Mutations in a minibinder against a SnoaL-like domain-containing protein

The target was a SnoaL-like domain-containing protein from Kitasatosporales.

Target sequence: MGARDVAQEFFERMQAGDVDKTLALTAPDATVSLVPLGVHGSMAKEGAEYLWALAKAFPDLLVRVRRLFVTTDNTAVAEITIDGTQADDFLGVINQEKHFDIDQGWMLQIDDSDRITAVTGYWDQNHLYRRLGVKRLDKITITAR

Starting binder sequence: MTIKEFQKVLEELFEFQNKKEDDDDFDEKELREFLKKYGFSDKIFDKPPKKVNPSVLIIRLLIEFAISKREQ

Here is the predicted structure of the unmutated complex.
């Protein structure tokens, strides 16, 4: 399975909400950086917590890969569109059953054994909060790192 | 430019976004100044927008970086 296929599978498994299968694409010590959230850590912990929170809050989650490139350094770079309707509280955001639809950029660094070693995500978190019905951004409680 | 150098540029862009209190979007002047500071082509958009959402800019820069690294 090449780096392009690994990256496509990562987003398909994220959409499916299967956290264990998503993590199975990663090396045991793979890192995660969710830049808009200020979360930096391991895929096995902080990454898994985020993927679980996402799957729980958005059971109808759709992840569409719009563009995907693999660099000569074996980094997959993806532009995705992600959307869903909130069905449960999400990272301190009270469930108001709102729908969101945002674009995101992701970098997946992949080793010679076709395992993801680093995951980095970028998106506009303020836009996401507004789509989910948050009225005052300075009052959002963040429950994790 | 290496991947690590590029990621640092994106972190600085995110920091600029966090300083904006009354408008999330970059105006044309802010965009041009950022692109010039880091040596990016102003051709990343066919026509420079009056305003650009920071996440759109980040994604565009990611794509241009990936293209530049693919075509060596």

All structures and binding effects described here are computational predictions, not laboratory measurements.

The first variant, L10W, had weaker predicted binding than the starting design, which served as the baseline. L10, in the binder's first helix, had rested against target Y122. With tryptophan there, the complex could not be modelled with confidence. A rigid double ring may be too bulky for the space beside that tyrosine.

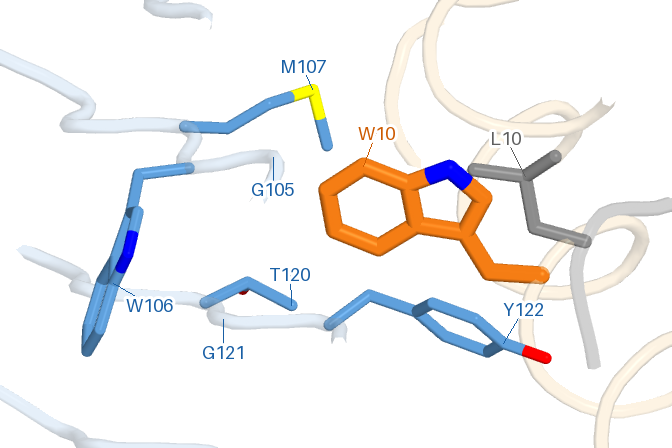
L10W near target M107 and Y122, with the old side chain in gray, the new one in orange and target residues in blue. These views use one predicted model apiece and draw its polar contacts as dashes; the discussion ignores those that don't recur across predictions.

I63Y also weakened predicted binding. I63, in the binder's third helix, had lain against target R67 and F69. Tyrosine might seem a natural partner for an arginine and an aromatic ring, but the variant had no reliable placement on the target. Its longer, hydroxyl-tipped side chain probably fitted less well than the compact isoleucine.

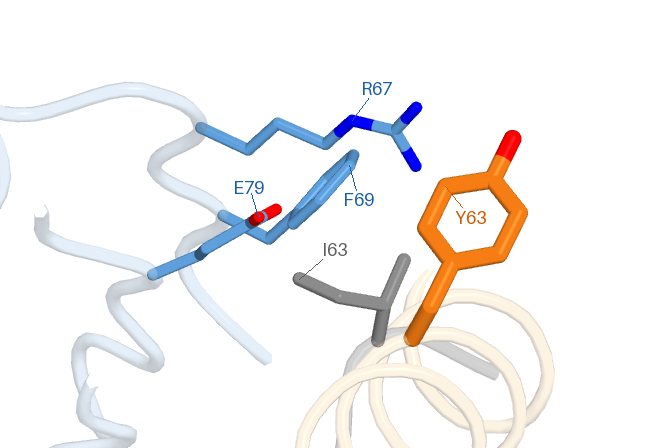
I63Y with target R67, F69 and E79.

With Q7E and L62K together, predicted binding was far weaker. Binder Q7 had touched target M107, while L62 sat on a nonpolar patch formed by target V77, G105, M107 and Y122. No dependable model emerged. Both mutations brought charge to greasy surfaces, and burying a lysine where L62 had been would be costly, though their effects were not separated.

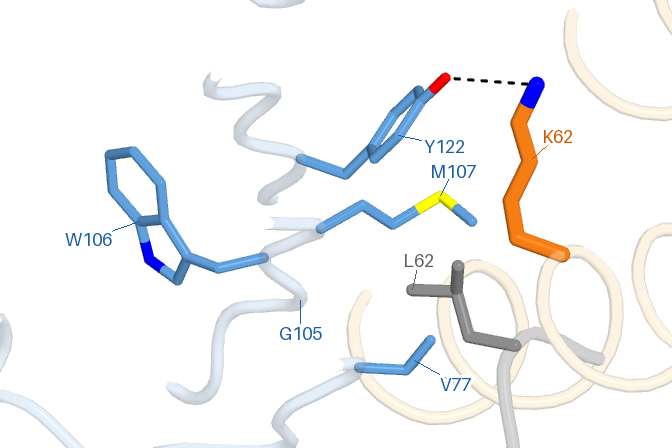
L62K with target V77, G105, M107 and Y122.

I3R with K69T left predicted binding about the same. Binder I3 had touched target D73 and T75. The arginine formed a salt bridge with D73, hydrogen-bonded to target Q109 and lay along T75 and M107. At binder position 69, threonine preserved the lysine's contact with target T71 and backbone hydrogen bonding to T72. Elsewhere, binder F65 and E71 gained contacts, while L62 lost target Y122. The added polar bonds brought no net benefit, perhaps because they competed with water, and the baseline stayed.

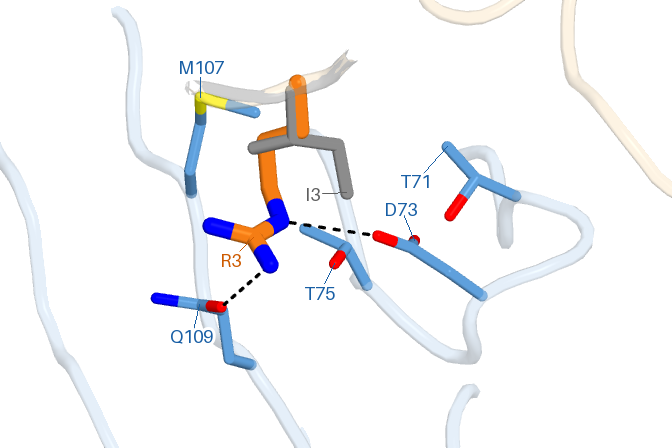
I3R with target D73, T75, M107 and Q109.

Predicted binding fell with D24E and L62I. Binder D24, in a loop, had been close to the like-charged target D124, and glutamate retained that charge. Isoleucine kept position 62 nonpolar but moved the branch nearer the backbone, which may have spoiled the fit against target V77 and M107. The modelled arrangement was too uncertain to show which mattered.

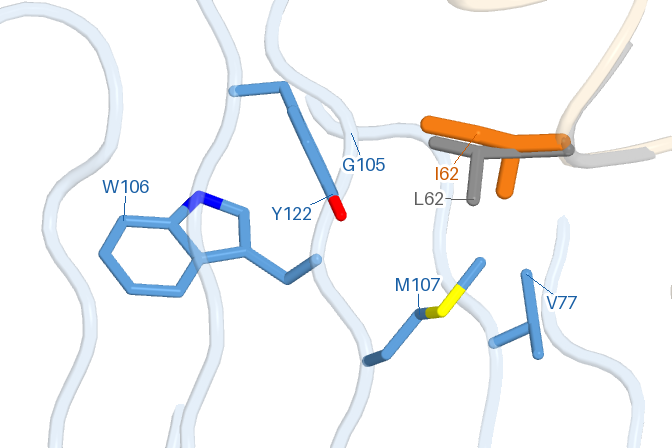
L62I with target V77, G105, M107 and Y122.

The pair I58V and A66F gave weaker predicted binding and no trustworthy structure. Both sites belong to the binder's third helix, where I58 had touched target Y122 and A66 had nestled against target F69 and V77. An alanine in direct contact usually means the backbones are close, so crowding by phenylalanine was a plausible cause, although the valine may have contributed.

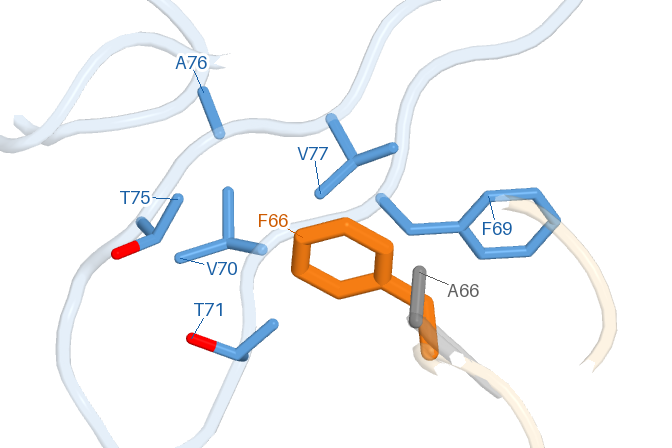
A66F near target F69, T75 and V77, with the variant superimposed on the earlier design's pose.

Combining L10N with I58T likewise made predicted binding weaker. Both original binder side chains had leaned on target Y122, and both became smaller and polar. The variant's position on the target was uncertain. Removing nonpolar cover from the tyrosine at two places at once may have been too much.

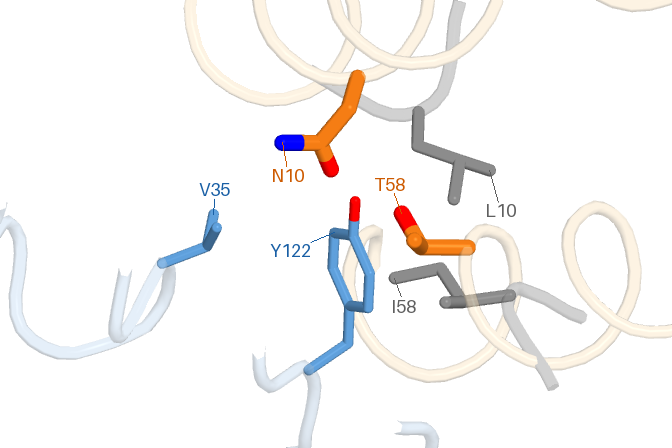
L10N and I58T with target V35 and Y122.

For L10I plus L62I, predicted binding was again weaker, with no convincing complex. Both binder leucines had contacted target Y122, and L62 had also covered V77, G105 and M107. Isoleucine has the same size and a similar hydrophobicity, so the result pointed to shape, or to its slightly poorer suitability for helices. L62I had now appeared in two weakened variants, but never alone.

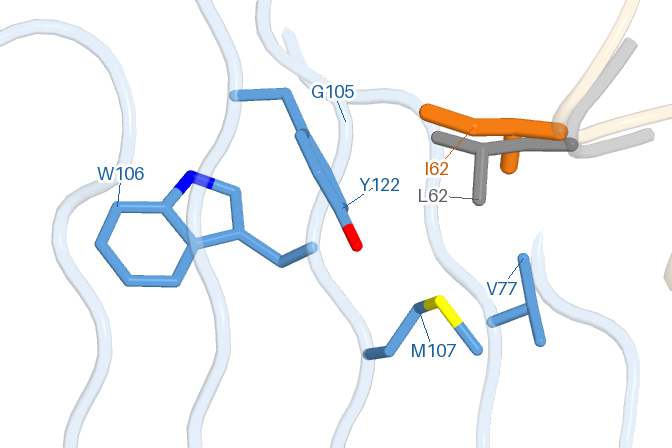
L62I, here paired with L10I, beside target V77, M107 and Y122.

P54L made predicted binding far stronger. The proline, in the binder's third helix, had no consistent target contact, whereas leucine packed against target D124. Binder F14 also reached target W123, and D24 gained contact and a hydrogen bond with target N126. One leucine against an aspartate seems too little to explain so large a gain. Replacing the rigid proline may have let the helix and neighbouring parts settle more closely onto the target. This variant became the baseline.

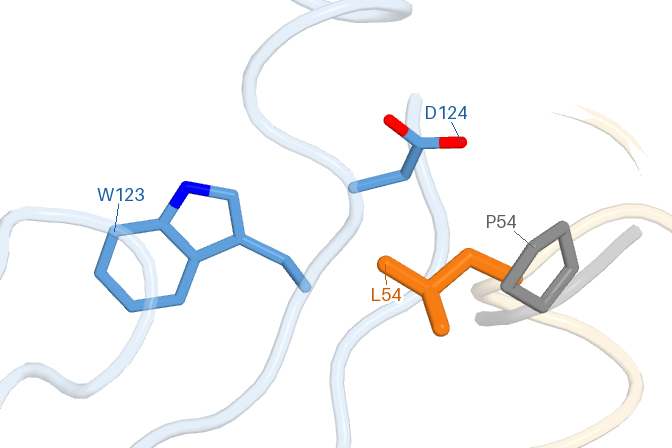
P54L with target W123 and D124.

Against that baseline, Q7L with R70Q was far weaker in predicted binding. Binder Q7 now hydrogen-bonded to target T120 as well as touching M107, and R70, just past the third helix, lay against target F69. The variant could not be placed reliably. Leucine cannot make the glutamine's side-chain hydrogen bond, and glutamine offers a ring less surface than arginine does, so either mutation could have been responsible.

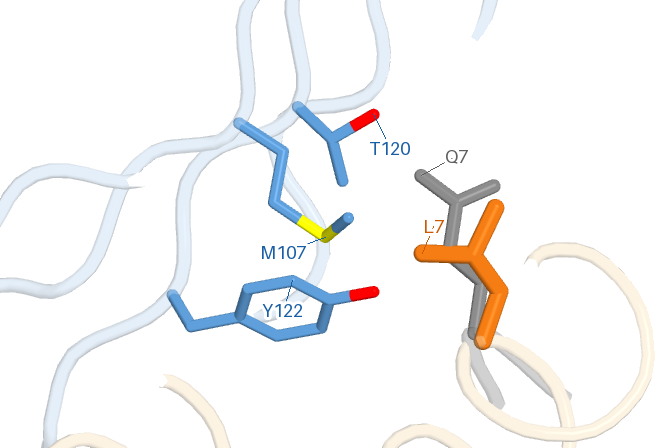
Q7L with target M107, T120 and Y122.

I3F and L54M together brought a large drop in predicted binding. Binder I3 had touched target T75, and L54 had touched target D124. Both replacements were still hydrophobic, yet no credible complex resulted. A rigid ring at position 3 or the loss of leucine's branched shape at 54 might have hurt, but the old contacts did not settle the question.

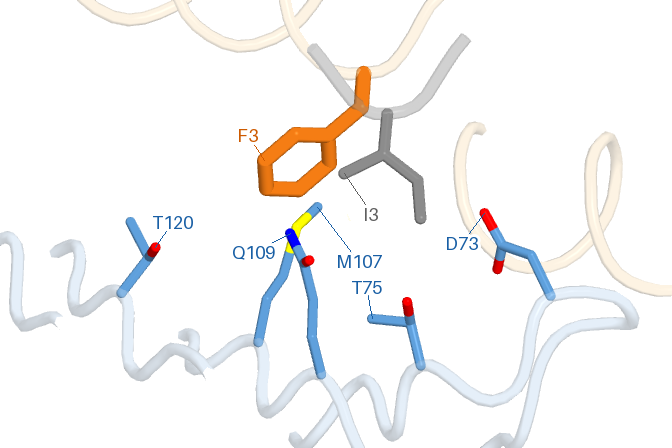
I3F with target D73, T75, M107 and Q109.

Predicted binding was weaker for I3K with A66V. The binder's new lysine kept the contact with target T75, added M107, and hydrogen-bonded to T75 and Q109. Valine still touched target F69 and V77, as alanine had. However, binder I63 and I67 both lost target F69, and binder K69 lost its backbone hydrogen bond with target T72. Because these losses surrounded position 66, the likelier explanation was that valine propped the helix away from the target.

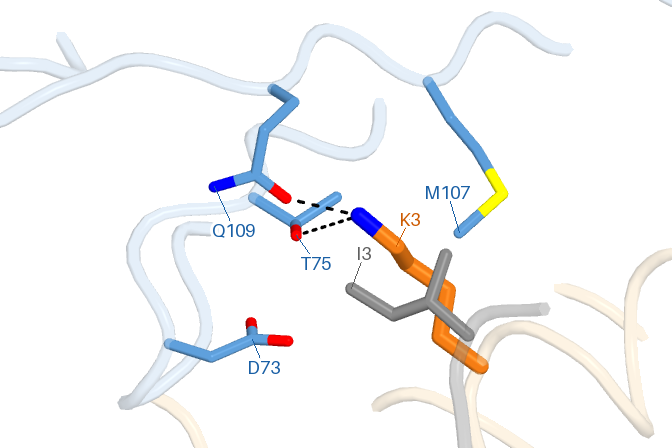
I3K with target D73, T75, M107 and Q109.

The variant carrying S55L and E71S had far weaker predicted binding. Binder S55 had hydrogen-bonded to the backbone of target D124, while leucine lay against target D103 instead. Near the binder's C-terminus, E71 had only grazed target T72, and serine made no lasting contact. Binder D24 also lost target N126, and I59 lost target D103. A bulky group in a small polar site probably disturbed this end of the interface, though S55L was not tested alone.

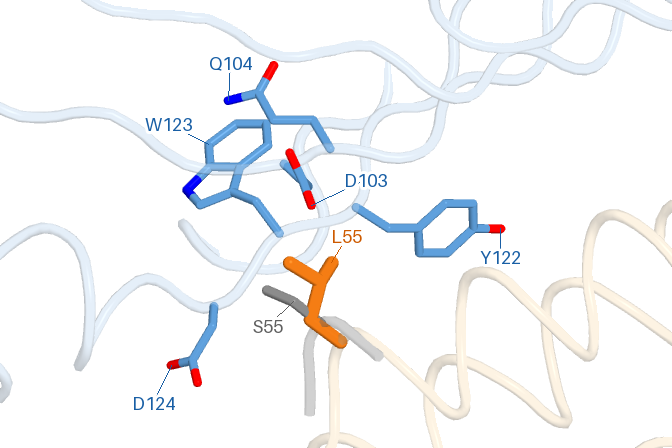
S55L with target D103, Q104, W123 and D124.

Q7W combined with I63Y left predicted binding far weaker and the structure unresolved. Tryptophan replaced the binder glutamine that met target M107 and T120, and tyrosine replaced the isoleucine on target R67 and F69. I63Y had already been unfavorable alone in the starting design, so the share due to Q7W was unclear.

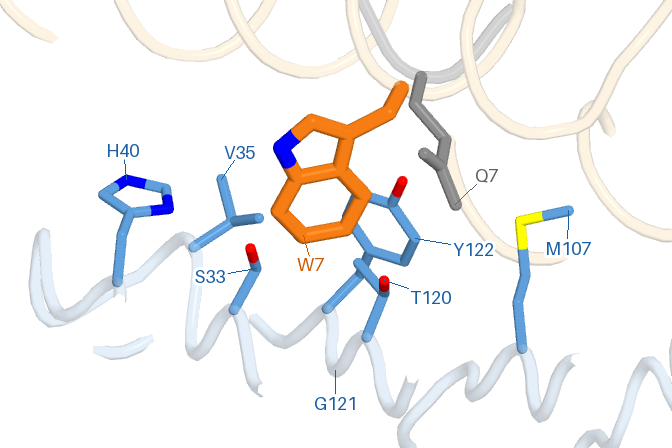
Q7W near target M107, T120 and Y122, with the variant superimposed on the earlier design's pose.

I58N with E71K strengthened predicted binding. Binder I58 had packed against target Y122, whereas asparagine only brushed Y122 and G105. The lysine at binder position 71 made fuller contact with target T72 than glutamate had. Binder I3 gained target M107, while S55 lost its hydrogen bond to the D124 backbone. Reversing the charge near the acidic target D73 may have helped, but neither mutation was isolated. Evidently position 58 did not have to be hydrophobic. Both mutations entered the baseline.

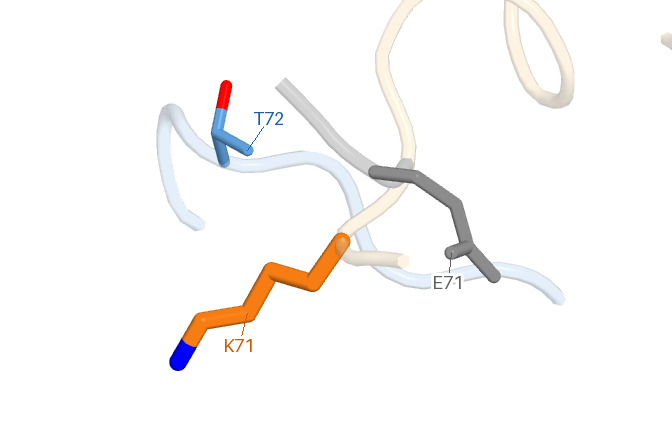
E71K with target T72.

Predicted binding grew stronger with L10M and Q17K, both in the binder's first helix. Methionine rested on target Y122 as leucine had. Q17 had skimmed target D124 and N126, and lysine made no persistent contact. In the binder loop, D23 took over the hydrogen bond to target N126 from D24, although it also came near the like-charged D124. A flexible methionine may fit the tyrosine better, or lysine may offset the nearby negative charges, but the contacts did not clearly explain the gain. Both were carried forward.

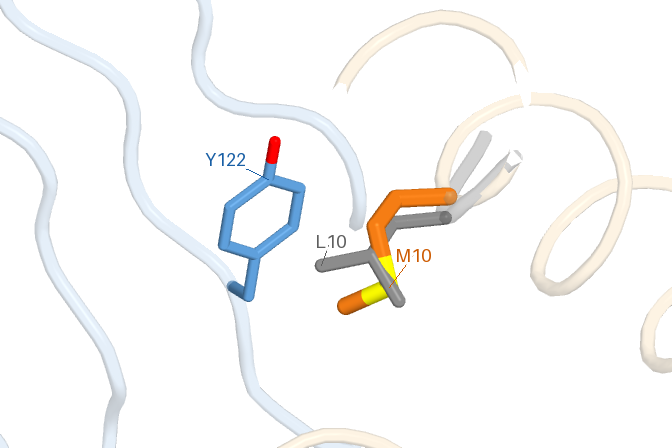
L10M with target Y122.

F6E with L54Y produced far weaker predicted binding. Binder F6 had covered target M107, and L54 had lain against target D124. The complex could not be modelled reliably. Glutamate put a charge where a ring had met a nonpolar side chain, and tyrosine added bulk where leucine had fitted. Either could account for the decline.

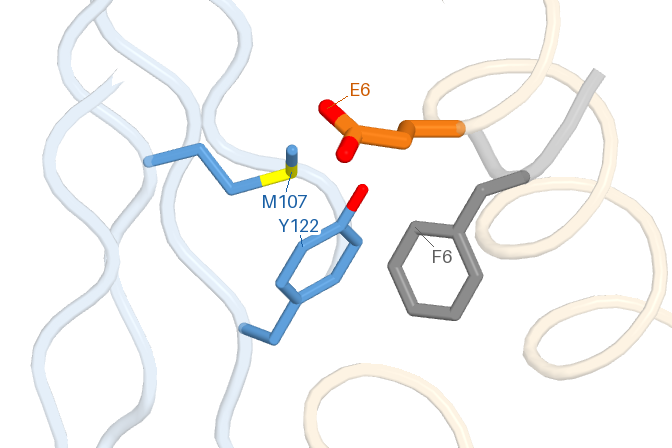
F6E near target M107 and Y122, with the variant superimposed on the earlier design's pose.

Predicted binding was essentially unchanged by I67K and K69N. The lysine at binder position 67 still touched target F69, presumably through its carbon chain, but brought its charge near target R67. Asparagine kept binder K69's contact with target T71 and the backbone hydrogen bond with T72, which needs no particular side chain. Binder K71 lost target T71 and T72, while binder D23 moved away from target D124, so small losses and gains may have cancelled. The baseline was retained.

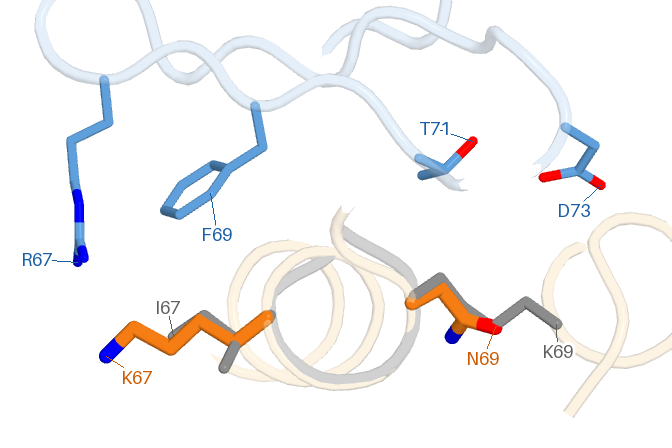
K69N and I67K with target R67, F69, T71 and D73.

Pairing Q7F with K69N made predicted binding far weaker. Phenylalanine traded binder Q7's hydrogen bond to target T120 for contact with M107, while N69 again kept the contacts with target T71 and T72. Binder I3 shifted from target D73 to Q109 and N58 gained Y122, but binder E11 lost target V35 and F14 lost Y122. Since K69N had been tolerated in the previous variant, Q7F was the likelier cause, perhaps by removing the hydrogen bond and displacing the first helix.

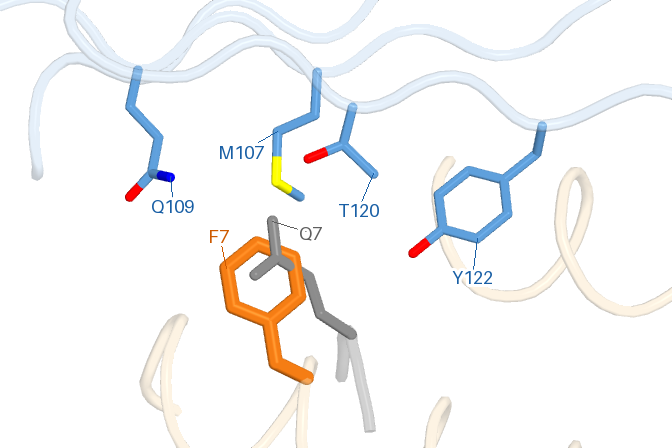
Q7F with target M107, Q109, T120 and Y122.

The best design was therefore the baseline carrying L10M, Q17K, P54L, I58N and E71K. Its predicted binding was far stronger than the starting design's, and its interface was modelled with confidence.

Final binder sequence: MTIKEFQKVMEELFEFKNKKEDDDDFDEKELREFLKKYGFSDKIFDKPPKKVNLSVLNIRLLIEFAISKRKQ

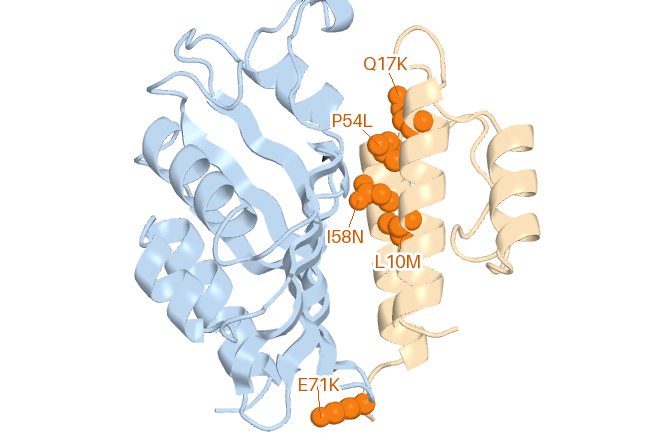
The final complex, with the target in pale blue, the binder in pale orange and side chains that differ from the start as orange spheres.

The predictions favored a closely fitted nonpolar core over the target's strands. Binder L62 covered target V77, G105, M107 and Y122, with F6 and F65 on M107, M10 on Y122, and F14 across V35, P36, Y122 and W123. Binder I63, A66, I67 and R70 surrounded target F69, where the results supported isoleucine at 63 and a very small side chain at 66. Leucine in place of proline at binder position 54, beside target D124, was the only mutation shown to strengthen predicted binding by itself.

Around that core, the predictions favored specific polar groups. Every variant that replaced binder Q7, the partner of target T120, had far weaker predicted binding, though each carried a second mutation. The small S55 hydrogen-bonded to target D124 and H127, and binder D23 engaged target N126 and R130. Binder K69 and K71 formed backbone hydrogen bonds with target T72 and V70, respectively, and position 69 accepted other polar side chains. The models argued against charge at binder positions 6 and 62, aromatic rings at 7, 10 and 63, added bulk at 55 and 66, and treating isoleucine as interchangeable with leucine. Most of those cautions came from paired mutations and are less certain than the results for L10W and I63Y.